# Nanobody design against a CarboxypepD_reg-like domain-containing protein

The surface covered by the starting nanobody, on a bacterial CarboxypepD_reg-like domain-containing protein, was mostly strands and loops bearing hydrophobic and acidic side chains. Binding was never measured; all structures and outcomes here were computed predictions.

Target: MRFKITFFISFFFCIFSAFGQRTLSGKTIDQFLESAIGITIFDKDTTKIGQSDLNGYFQIELPKETDTLIFAGVGYEWATIAVPKECKNLELVLFMASTYDFMSPKKVDRLRKKEFEKLSELHTQAFQKGIFKTEKPCAIRKFEPDFPELDKIRRQHKLTKKEIKTKFKELKIGDIIKVPTQTWSAYTNGTDFGCLITGMVIGKNKKKRGYNLIIKVTDNLCEKDKAIYNGNPVKIGDSITHNMKYFKIITE

Starting binder: QVQLVETGGGLVQAGGSLRLSCAASGSTSSVYSYGWFRQAPGKEREFVATIAAKLDFTYYADSVKGRFTISRDNGKNMVYLQMHSLKPEDTAIYYCAADKGRRLPTRPGYNYWGQGTQVTVSS

Predicted complex (target, then binder):
Amino acid sequence: MRFKITFFISFFFCIFSAFGQRTLSGKTIDQFLESAIGITIFDKDTTKIGQSDLNGYFQIELPKETDTLIFAGVGYEWATIAVPKECKNLELVLFMASTYDFMSPKKVDRLRKKEFEKLSELHTQAFQKGIFKTEKPCAIRKFEPDFPELDKIRRQHKLTKKEIKTKFKELKIGDIIKVPTQTWSAYTNGTDFGCLITGMVIGKNKKKRGYNLIIKVTDNLCEKDKAIYNGNPVKIGDSITHNMKYFKIITE
Amino acid sequence: QVQLVETGGGLVQAGGSLRLSCAASGSTSSVYSYGWFRQAPGKEREFVATIAAKLDFTYYADSVKGRFTISRDNGKNMVYLQMHSLKPEDTAIYYCAADKGRRLPTRPGYNYWGQGTQVTVSS
């Protein structure tokens, strides 16, 4: 008799956890509504606390005060989830990562945001097909850009003609301002647009093409020696000419 | 802005070992993953290994699994590739890469790249 071993399911026993625990169950799927297998679950301290099974199901124990989980897998966009205390069944769609070769940072985040915006419809479809049990998501997810500095600069990009004229009149020689620049990218074909330099106003003029500030660079928030303005590298001590038409200055 | 500098390449006999190092500098707190890729003459750049910067998560190409180990030291902003049982087929320029996306890429879509270090395995 070769095998008399009764297999005991020894790993079904939950690990006894510290006081103040709660159980969270759920399911992970991809954007094609297929099970997302082998998704690893981490807490906010990056400790592994669980993994999805062959059918995309998971069950984990976590401290009652835990409010953040990270769902990660090879080939997926990771998800950081704010988990409400009352959430007991967390059903997630995880997007398979796309390649972004030869794309600008702006285009990458625009395309990623477009895919993320499908999340609500995908959840509804999963519920209608009986893949998810809950019609409304237990947690609200936010889009997280790869290049978050670009959104900050875009929001401050546009001034009206009146605002430009007013700020030009108000600025004095010696004033300290922040100006958006291009950043030298690690991509072979591009400069990145997502950082600020700090400079002192050393001159002002109005030409037929608009209101210009001559700025001596005093600090570089763009990583040292990587700032680019009008196609040229910029370093501390350089003078640049900024046309107020193109980028909003920051006086704070 | 992340700069990556590889070191530790060289000439080694088949069956030997090398350890590649990658020094990361700049905005490293925004990096989610590091990877090693290699390119032999006349071939496409090939995935070798990847490691999450902030999680205990690694992945290897089948051709190097069990022979190569990727690791990191976040305190020093270093990524390592320990290579054992080297074969002539491992001869290539090895590149370190870093990505700001919350993912573990296995294709050459990383945001930042080093200049590479040559590994030559003699038969």
């Amino acid at each position: 008799m070769r095998f008399k071993i009764t297999f005991f399911i020894s790993f079904f026993f939950c690990i006894f956890s510290a006081f103040g625990q709660r159980t969270l169950s759920g399911k992970t799927i991809d954007q094609f509504l297929e099970s997302a297998i082998g998704i690893t679950i981490f807490d906010k301290d990056t400790t592994k606390i669980g993994q999805s099974d062959l059918n995309g199901y998971f069950q984990i124990e976590l401290p009652k005060e835990t409010d953040t989980l990270i769902f990660a897998g090879v080939g997926y966009e990771w998800a950081t989830i704010a988990v409400p205390k009352e959430c007991k069944n967390l059903e997630l769609v995880l997007f398979m990562a796309s390649t972004y070769d030869f794309m600008s940072p702006k285009k990458v985040d625009r395309l990623r945001k477009k895919e993320f915006e499908k999340l609500s419809e995908l959840h509804t479809q999963a519920f209608q097909k009986g893949i998810f049990k809950t019609e409304k998501p237990c947690a609200i997810r936010k889009f997280e850009p790869d290049f978050p500095e670009l959104d900050k600069i875009r929001r401050q990009h546009k001034l009206t003609k009146k605002e430009i004229k007013t700020k030009f009149k108000e600025l004095k020689i010696g004033d300290i301002i922040k100006v958006p620049t291009q950043t030298w990218s690690a991509y072979t074909n591009g400069t990145d647009f997502g950082c600020l330099i700090t400079g002192m106003v050393i001159g002002k003029n109005k030409k037929k093409r608009g209101y210009n500030l001559i700025i001596k660079v005093t600090d570089n928030l763009c990583e040292k020696d990587k700032a680019i303005y009008n196609g040229n590298p910029v370093k501390i001590g350089d003078s640049i000419t900024h046309n107020m038409k193109y980028f909003k200055i920051i006086t704070e | 802005q992340v700069q990556l500098v590889e070191t530790g390449g060289g000439l080694v006999q088949a069956g030997g070992s090398l350890r590649l190092s990658c020094a990361a500098s700049g905005s490293t707190s925004s990096v989610y993953s590091y990877g090693w890729f290699r390119q032999a003459p006349g071939k496409e750049r090939e995935f070798v290994a990847t490691i999450a910067a902030k999680l205990d998560f690694t992945y290897y190409a089948d051709s190097v699994k069990g022979r190569f180990t990727i690791s990191r030291d976040n305190g020093k902003n270093m990524v390592y590739l320990q290579m054992h049982s080297l074969k002539p087929e491992d001869t290539a320029i090895y590149y370190c890469a870093a990505d700001k996306g919350r993912r573990l890429p296995t294709r050459p879509g990383y945001n930042y790249w080093g200049q590479g270090t040559q590994v030559t395995v003699s038969s």

Numbering is sequential along each chain, not an antibody scheme. Every mutation was made in the binder and compared with the parent, the best design up to that step.

## 1. F to L at position 57

In CDR2, F57 lay against target A72, G73 and V74. The mutation was predicted to be favorable for binding and was kept. Leucine met target F42 and A72, suggesting that a smaller, branched side chain suited this hydrophobic patch.

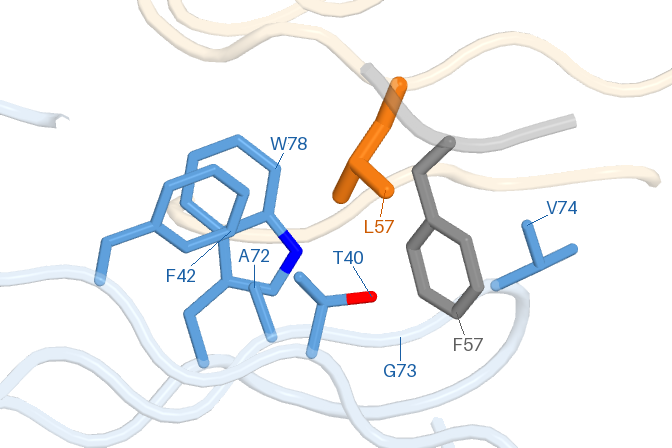
F to L at position 57 near target F42, A72 and V74, with the old side chain gray, the new one orange and the target's residues blue. The close-ups each come from a single predicted structure, whose polar contacts are dashed; some don't hold up in repeat predictions, and the text doesn't count them.

## 2. Y to F at position 32

In CDR1, Y32 rested on target W78. Computationally, the variant bound less well than the parent and was dropped. Phenylalanine still met W78, and binder K54 gained a backbone hydrogen bond with target T46. The contacts did not explain the loss, though position 32 may prefer a polar tip.

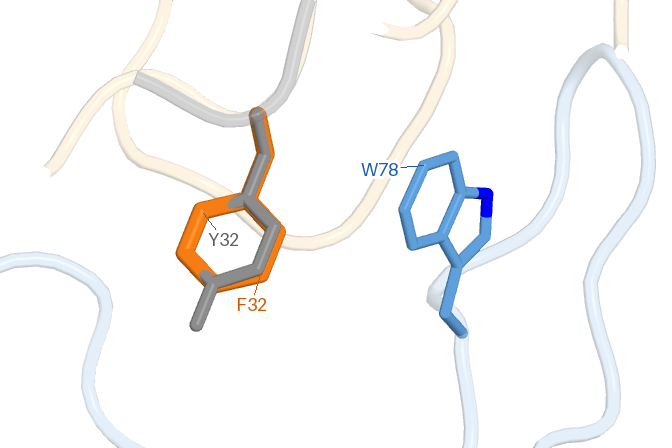
Y to F at position 32, beside target W78.

## 3. K to P at position 54, G to S at position 109

Binder K54 grazed target T46, and binder G109, in CDR3, grazed target D101. The variant ranked far lower for predicted binding and was discarded. It had no reliable placement on the target. Either mutation could have restricted its loop's backbone, but neither was tested alone.

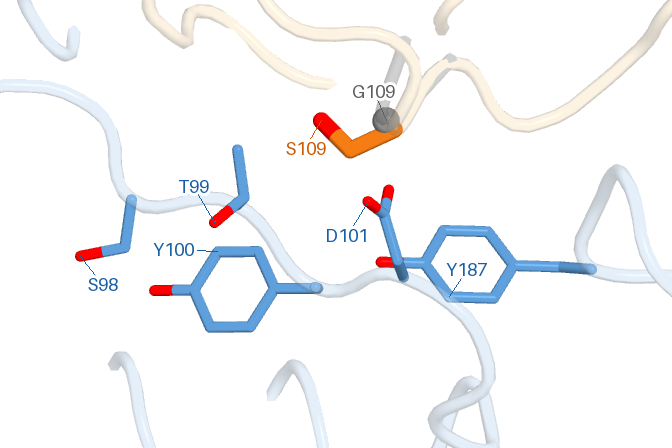
G to S at position 109, near target Y100 and D101.

## 4. K to H at position 54, N to M at position 111

Binder K54 brushed target T46, while N111 in CDR3 lay against target F147. This variant was a comparable predicted hit, so the parent stayed. The binder shifted, but histidine and methionine made much the same contacts as their predecessors.

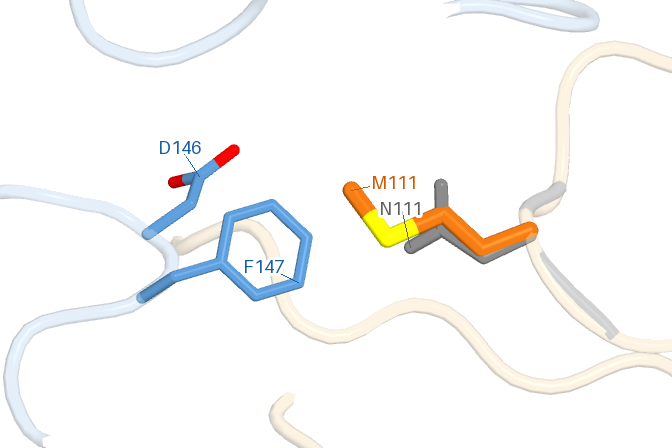
N to M at position 111, near target D146 and F147.

## 5. Y to E at position 110

Binder Y110 had no consistent contact with the target. The predicted binding verdict was unfavorable, and the mutation was dropped. Glutamate skimmed target Y100, M103 and S104, and the binder moved. Its K54 gained a backbone hydrogen bond with target T46, but its R103 lost packing and a salt bridge with target E77. Added negative charge may have unsettled CDR3 on this acidic surface.

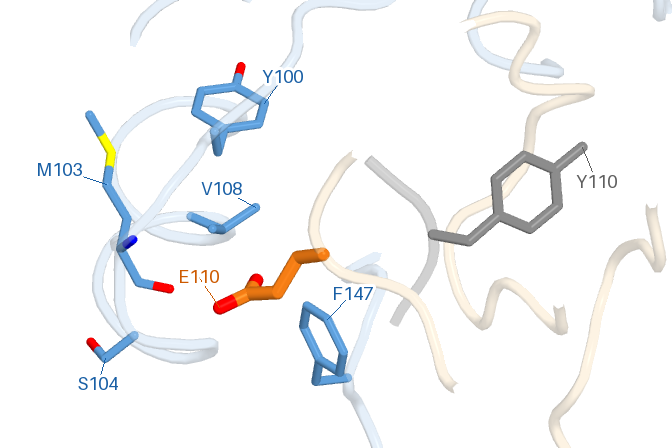
Y to E at position 110, near target Y100, M103 and S104.

## 6. R to W at position 102

Binder R102 lay against target W78, bonded to it backbone to backbone, hydrogen-bonded to T80 and formed a salt bridge with E144. Introduced into the parent, tryptophan produced a large predicted loss in binding and was rejected. No dependable complex emerged, perhaps because the rigid, bulky ring prevented the backbone pairing.

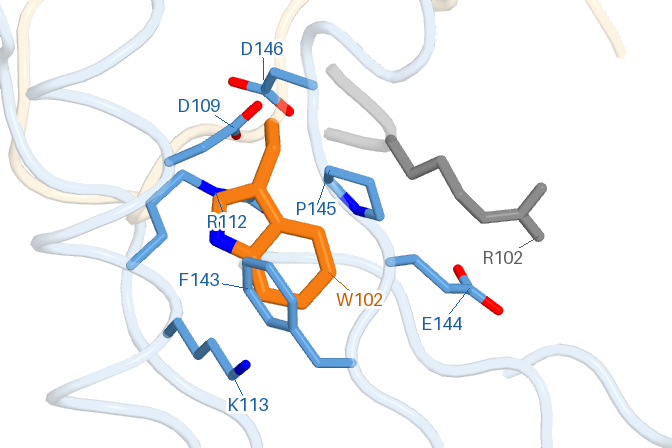
R to W at position 102, near target R112, E144 and D146.

## 7. P to G at position 108

Binder P108 made only glancing contact with target D101. The mutation was favorable for predicted binding and was carried forward. Glycine touched D101 just as lightly, so contacts did not account for the gain; a freer backbone may have helped CDR3 settle.

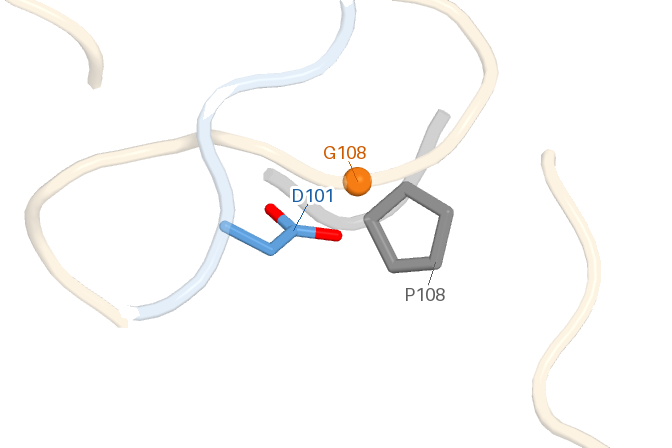
P to G at position 108, beside target D101.

## 8. A to E at position 52, G to T at position 101

Binder A52 sat against target W78, and binder G101 grazed target D146. Computationally, the variant bound far less well than the parent and was discarded. Its placement was uncertain. A charge against the W78 ring or crowding near D146 could have been responsible.

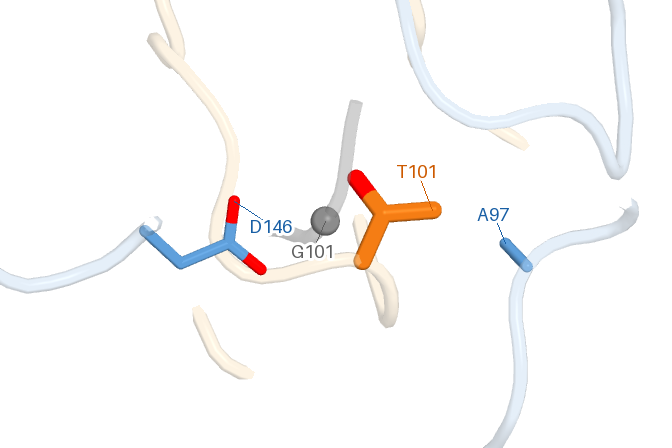
G to T at position 101, near target A97 and D146.

## 9. K to H at position 54, L to S at position 104

Binder K54 skimmed target T46, and L104 nestled against target V74 and W78. Benchmarked against the parent, the variant ranked far lower for predicted binding and was dropped. No trustworthy pose emerged. Histidine had been tolerated in step 4, albeit with another mutation, so losing leucine's hydrophobic contact was the likelier cause.

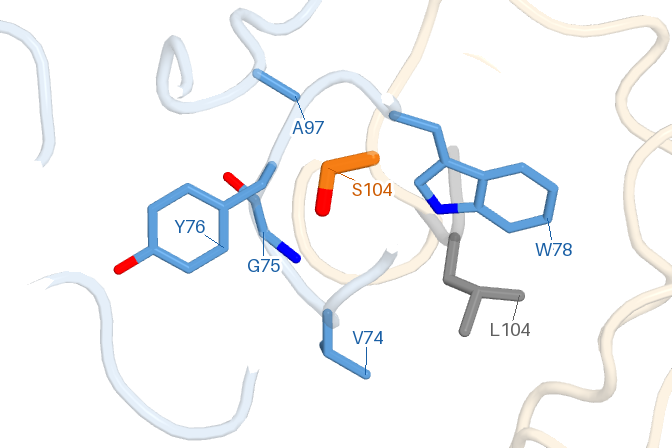
L to S at position 104, near target V74 and W78.

## 10. L to F at position 57

In this parent, L57 rested on target A72. The reversion was a weaker predicted hit, and leucine stayed. Phenylalanine reached target F42, A72, G73 and V74, while binder Q1 met target D192. As in step 1, broader contact did not mean a better design, possibly because the ring fitted less comfortably.

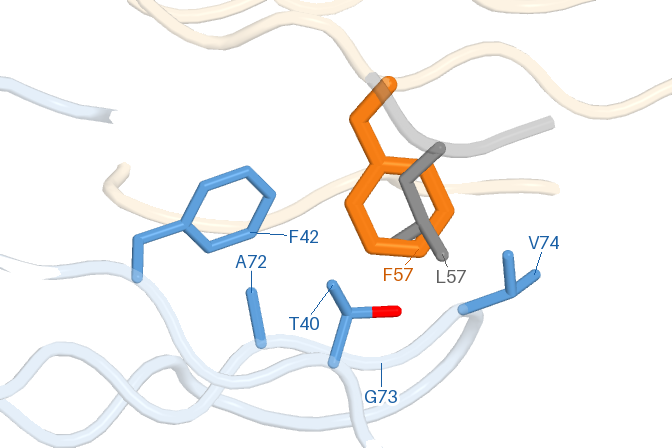
L to F at position 57, near target F42, A72 and V74.

## 11. G to L at position 101

Binder G101 lightly touched target D146. The predicted binding verdict was strongly unfavorable, and glycine was retained. Leucine pressed against target D146 and F147, and binder R103 gained a hydrogen bond to the target S98 backbone. However, binder G109 lost its backbone hydrogen bond to target D101, suggesting that the bulk distorted CDR3.

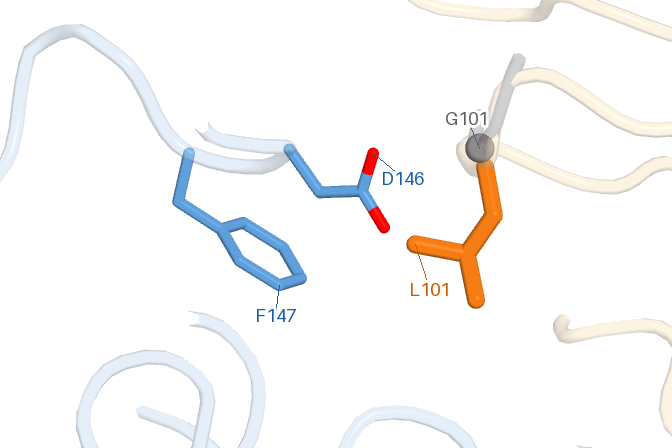
G to L at position 101, beside target D146 and F147.

## 12. N to W at position 111

By now N111 only brushed target F147. Tryptophan produced a predicted gain in binding and joined the parent. It lay against target P105 and F147, and binder K100 also came to rest on F147. The broad ring probably spanned a hydrophobic patch that asparagine, and methionine in step 4, had left partly uncovered.

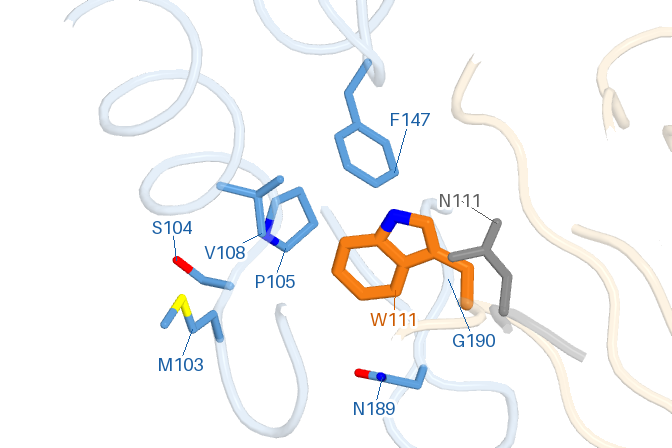
N to W at position 111, near target P105 and F147.

## 13. K to P at position 100

Binder K100 lay along target F147 and formed a salt bridge with E149. The mutation was neutral for predicted binding and was not adopted. Proline kept the F147 contact without the salt bridge, so that charge pair appeared dispensable, or proline's rigidity compensated for it.

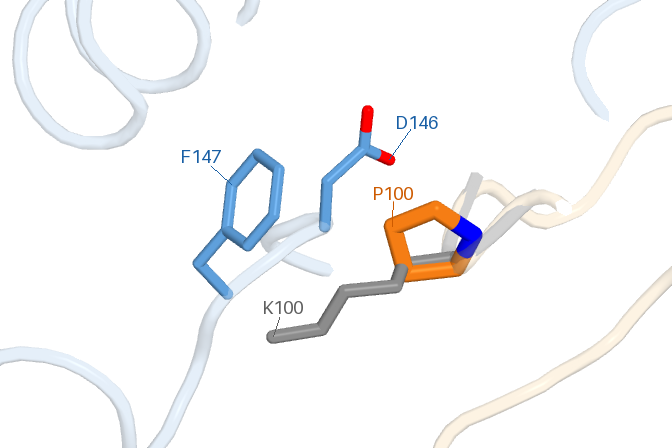
K to P at position 100, near target D146 and F147.

## 14. Y to K at position 32, K to R at position 100

Binder Y32 now only grazed target W78, while K100 held target F147 and E149. Computationally, the variant bound better than the parent, and both mutations were kept. K32 stayed marginal to W78. R100 preserved the lysine's contacts and added a hydrogen bond to the target D146 backbone. That bond or the extra positive charge at position 32 may have helped; neither mutation was isolated.

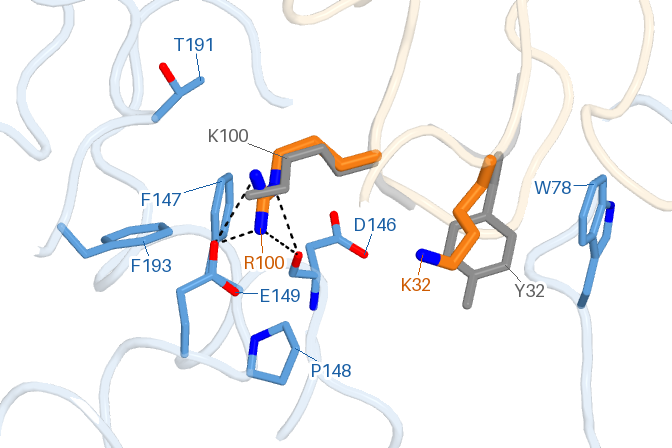
Y to K at position 32 and K to R at position 100, with target W78, D146, F147 and E149.

## 15. G to L at position 101

Binder G101 still skimmed target D146. Against the updated parent, the variant ranked lower for predicted binding and was dropped. Leucine again met target D146 and F147, and binder K32 settled against target W78. Binder R102 traded its hydrogen bond with target T80 for one to the E144 backbone and replaced binder R103 near the like-charged target R112. R103 also lost its salt bridge with target E77. Bulk here again seemed to rearrange the loop.

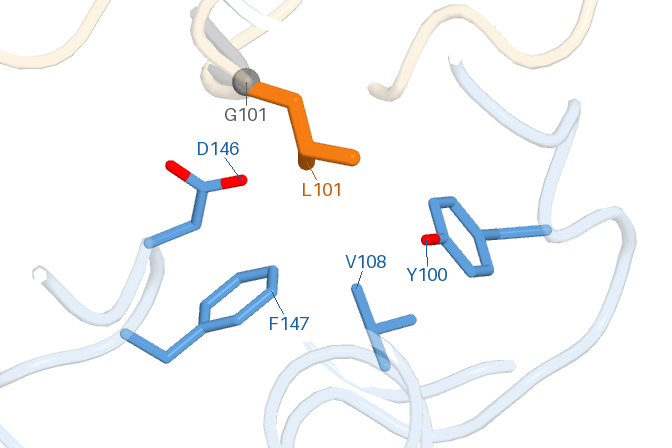
G to L at position 101, near target Y100, D146 and F147.

## 16. R to S at position 102

Binder R102 still engaged target W78, T80 and E144. The serine variant was a comparable predicted hit, and the parent stayed. Serine lost the T80 and E144 interactions but kept the packing and backbone hydrogen bond with W78, while binder W111 gained contact with target V108. Alongside step 6, this suggested that backbone pairing mattered more than charge.

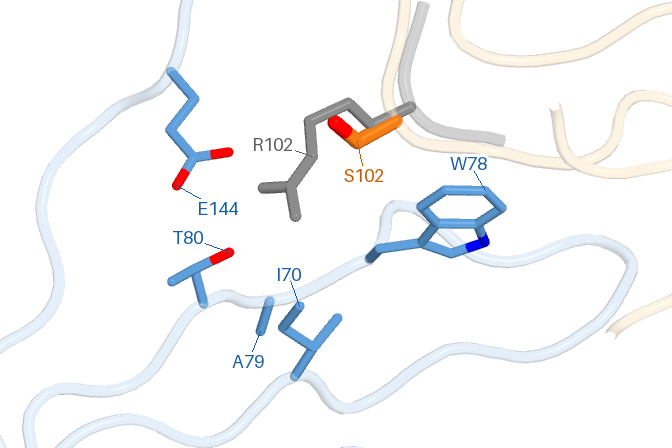
R to S at position 102, near target W78, T80 and E144.

## The final design and what the target wanted

The best design came from step 14. It carried K32, L57, R100, G108 and W111, ranked far above the start for predicted binding, and had a confidently modelled interface.

Final binder: QVQLVETGGGLVQAGGSLRLSCAASGSTSSVKSYGWFRQAPGKEREFVATIAAKLDLTYYADSVKGRFTISRDNGKNMVYLQMHSLKPEDTAIYYCAADRGRRLPTRGGYWYWGQGTQVTVSS

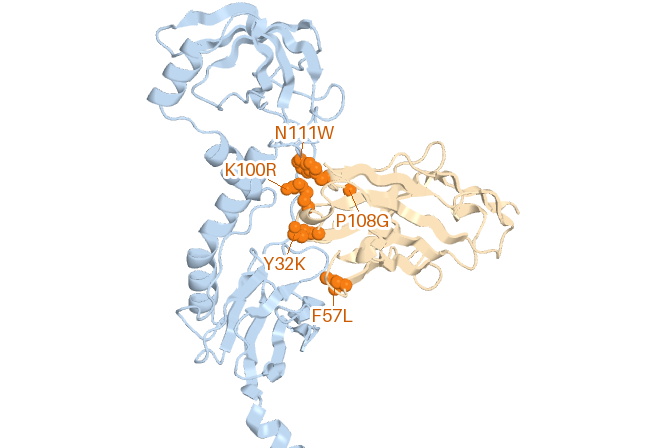
The whole final complex, with the target pale blue, the binder pale orange and side chains that differ from the start as orange spheres.

The predictions favored hydrophobic cover around target W78 and its neighbors F42, A72 and V74, supplied by binder A52, L55, L57, Y59 and L104. Leucine was preferred to phenylalanine at position 57. On a second patch, target P105 and F147, they favored a large aromatic at binder position 111.

Binder R100, R102 and R103 met the target's acidic E149, E144, E77 and D146. The salt bridges from positions 100 and 102 appeared replaceable, whereas the backbone bond from 102 to target W78 persisted even with serine. Binder R103 was never varied.

Elsewhere in the binder, the predictions favored glycine at 101 and 108, and disfavored leucine at 101, tryptophan at 102, glutamate at 110 and phenylalanine at 32. Proline at 54, glutamate at 52, threonine at 101 and serine at 104 or 109 fared badly but were tried only in pairs, so they remained suspects rather than established liabilities.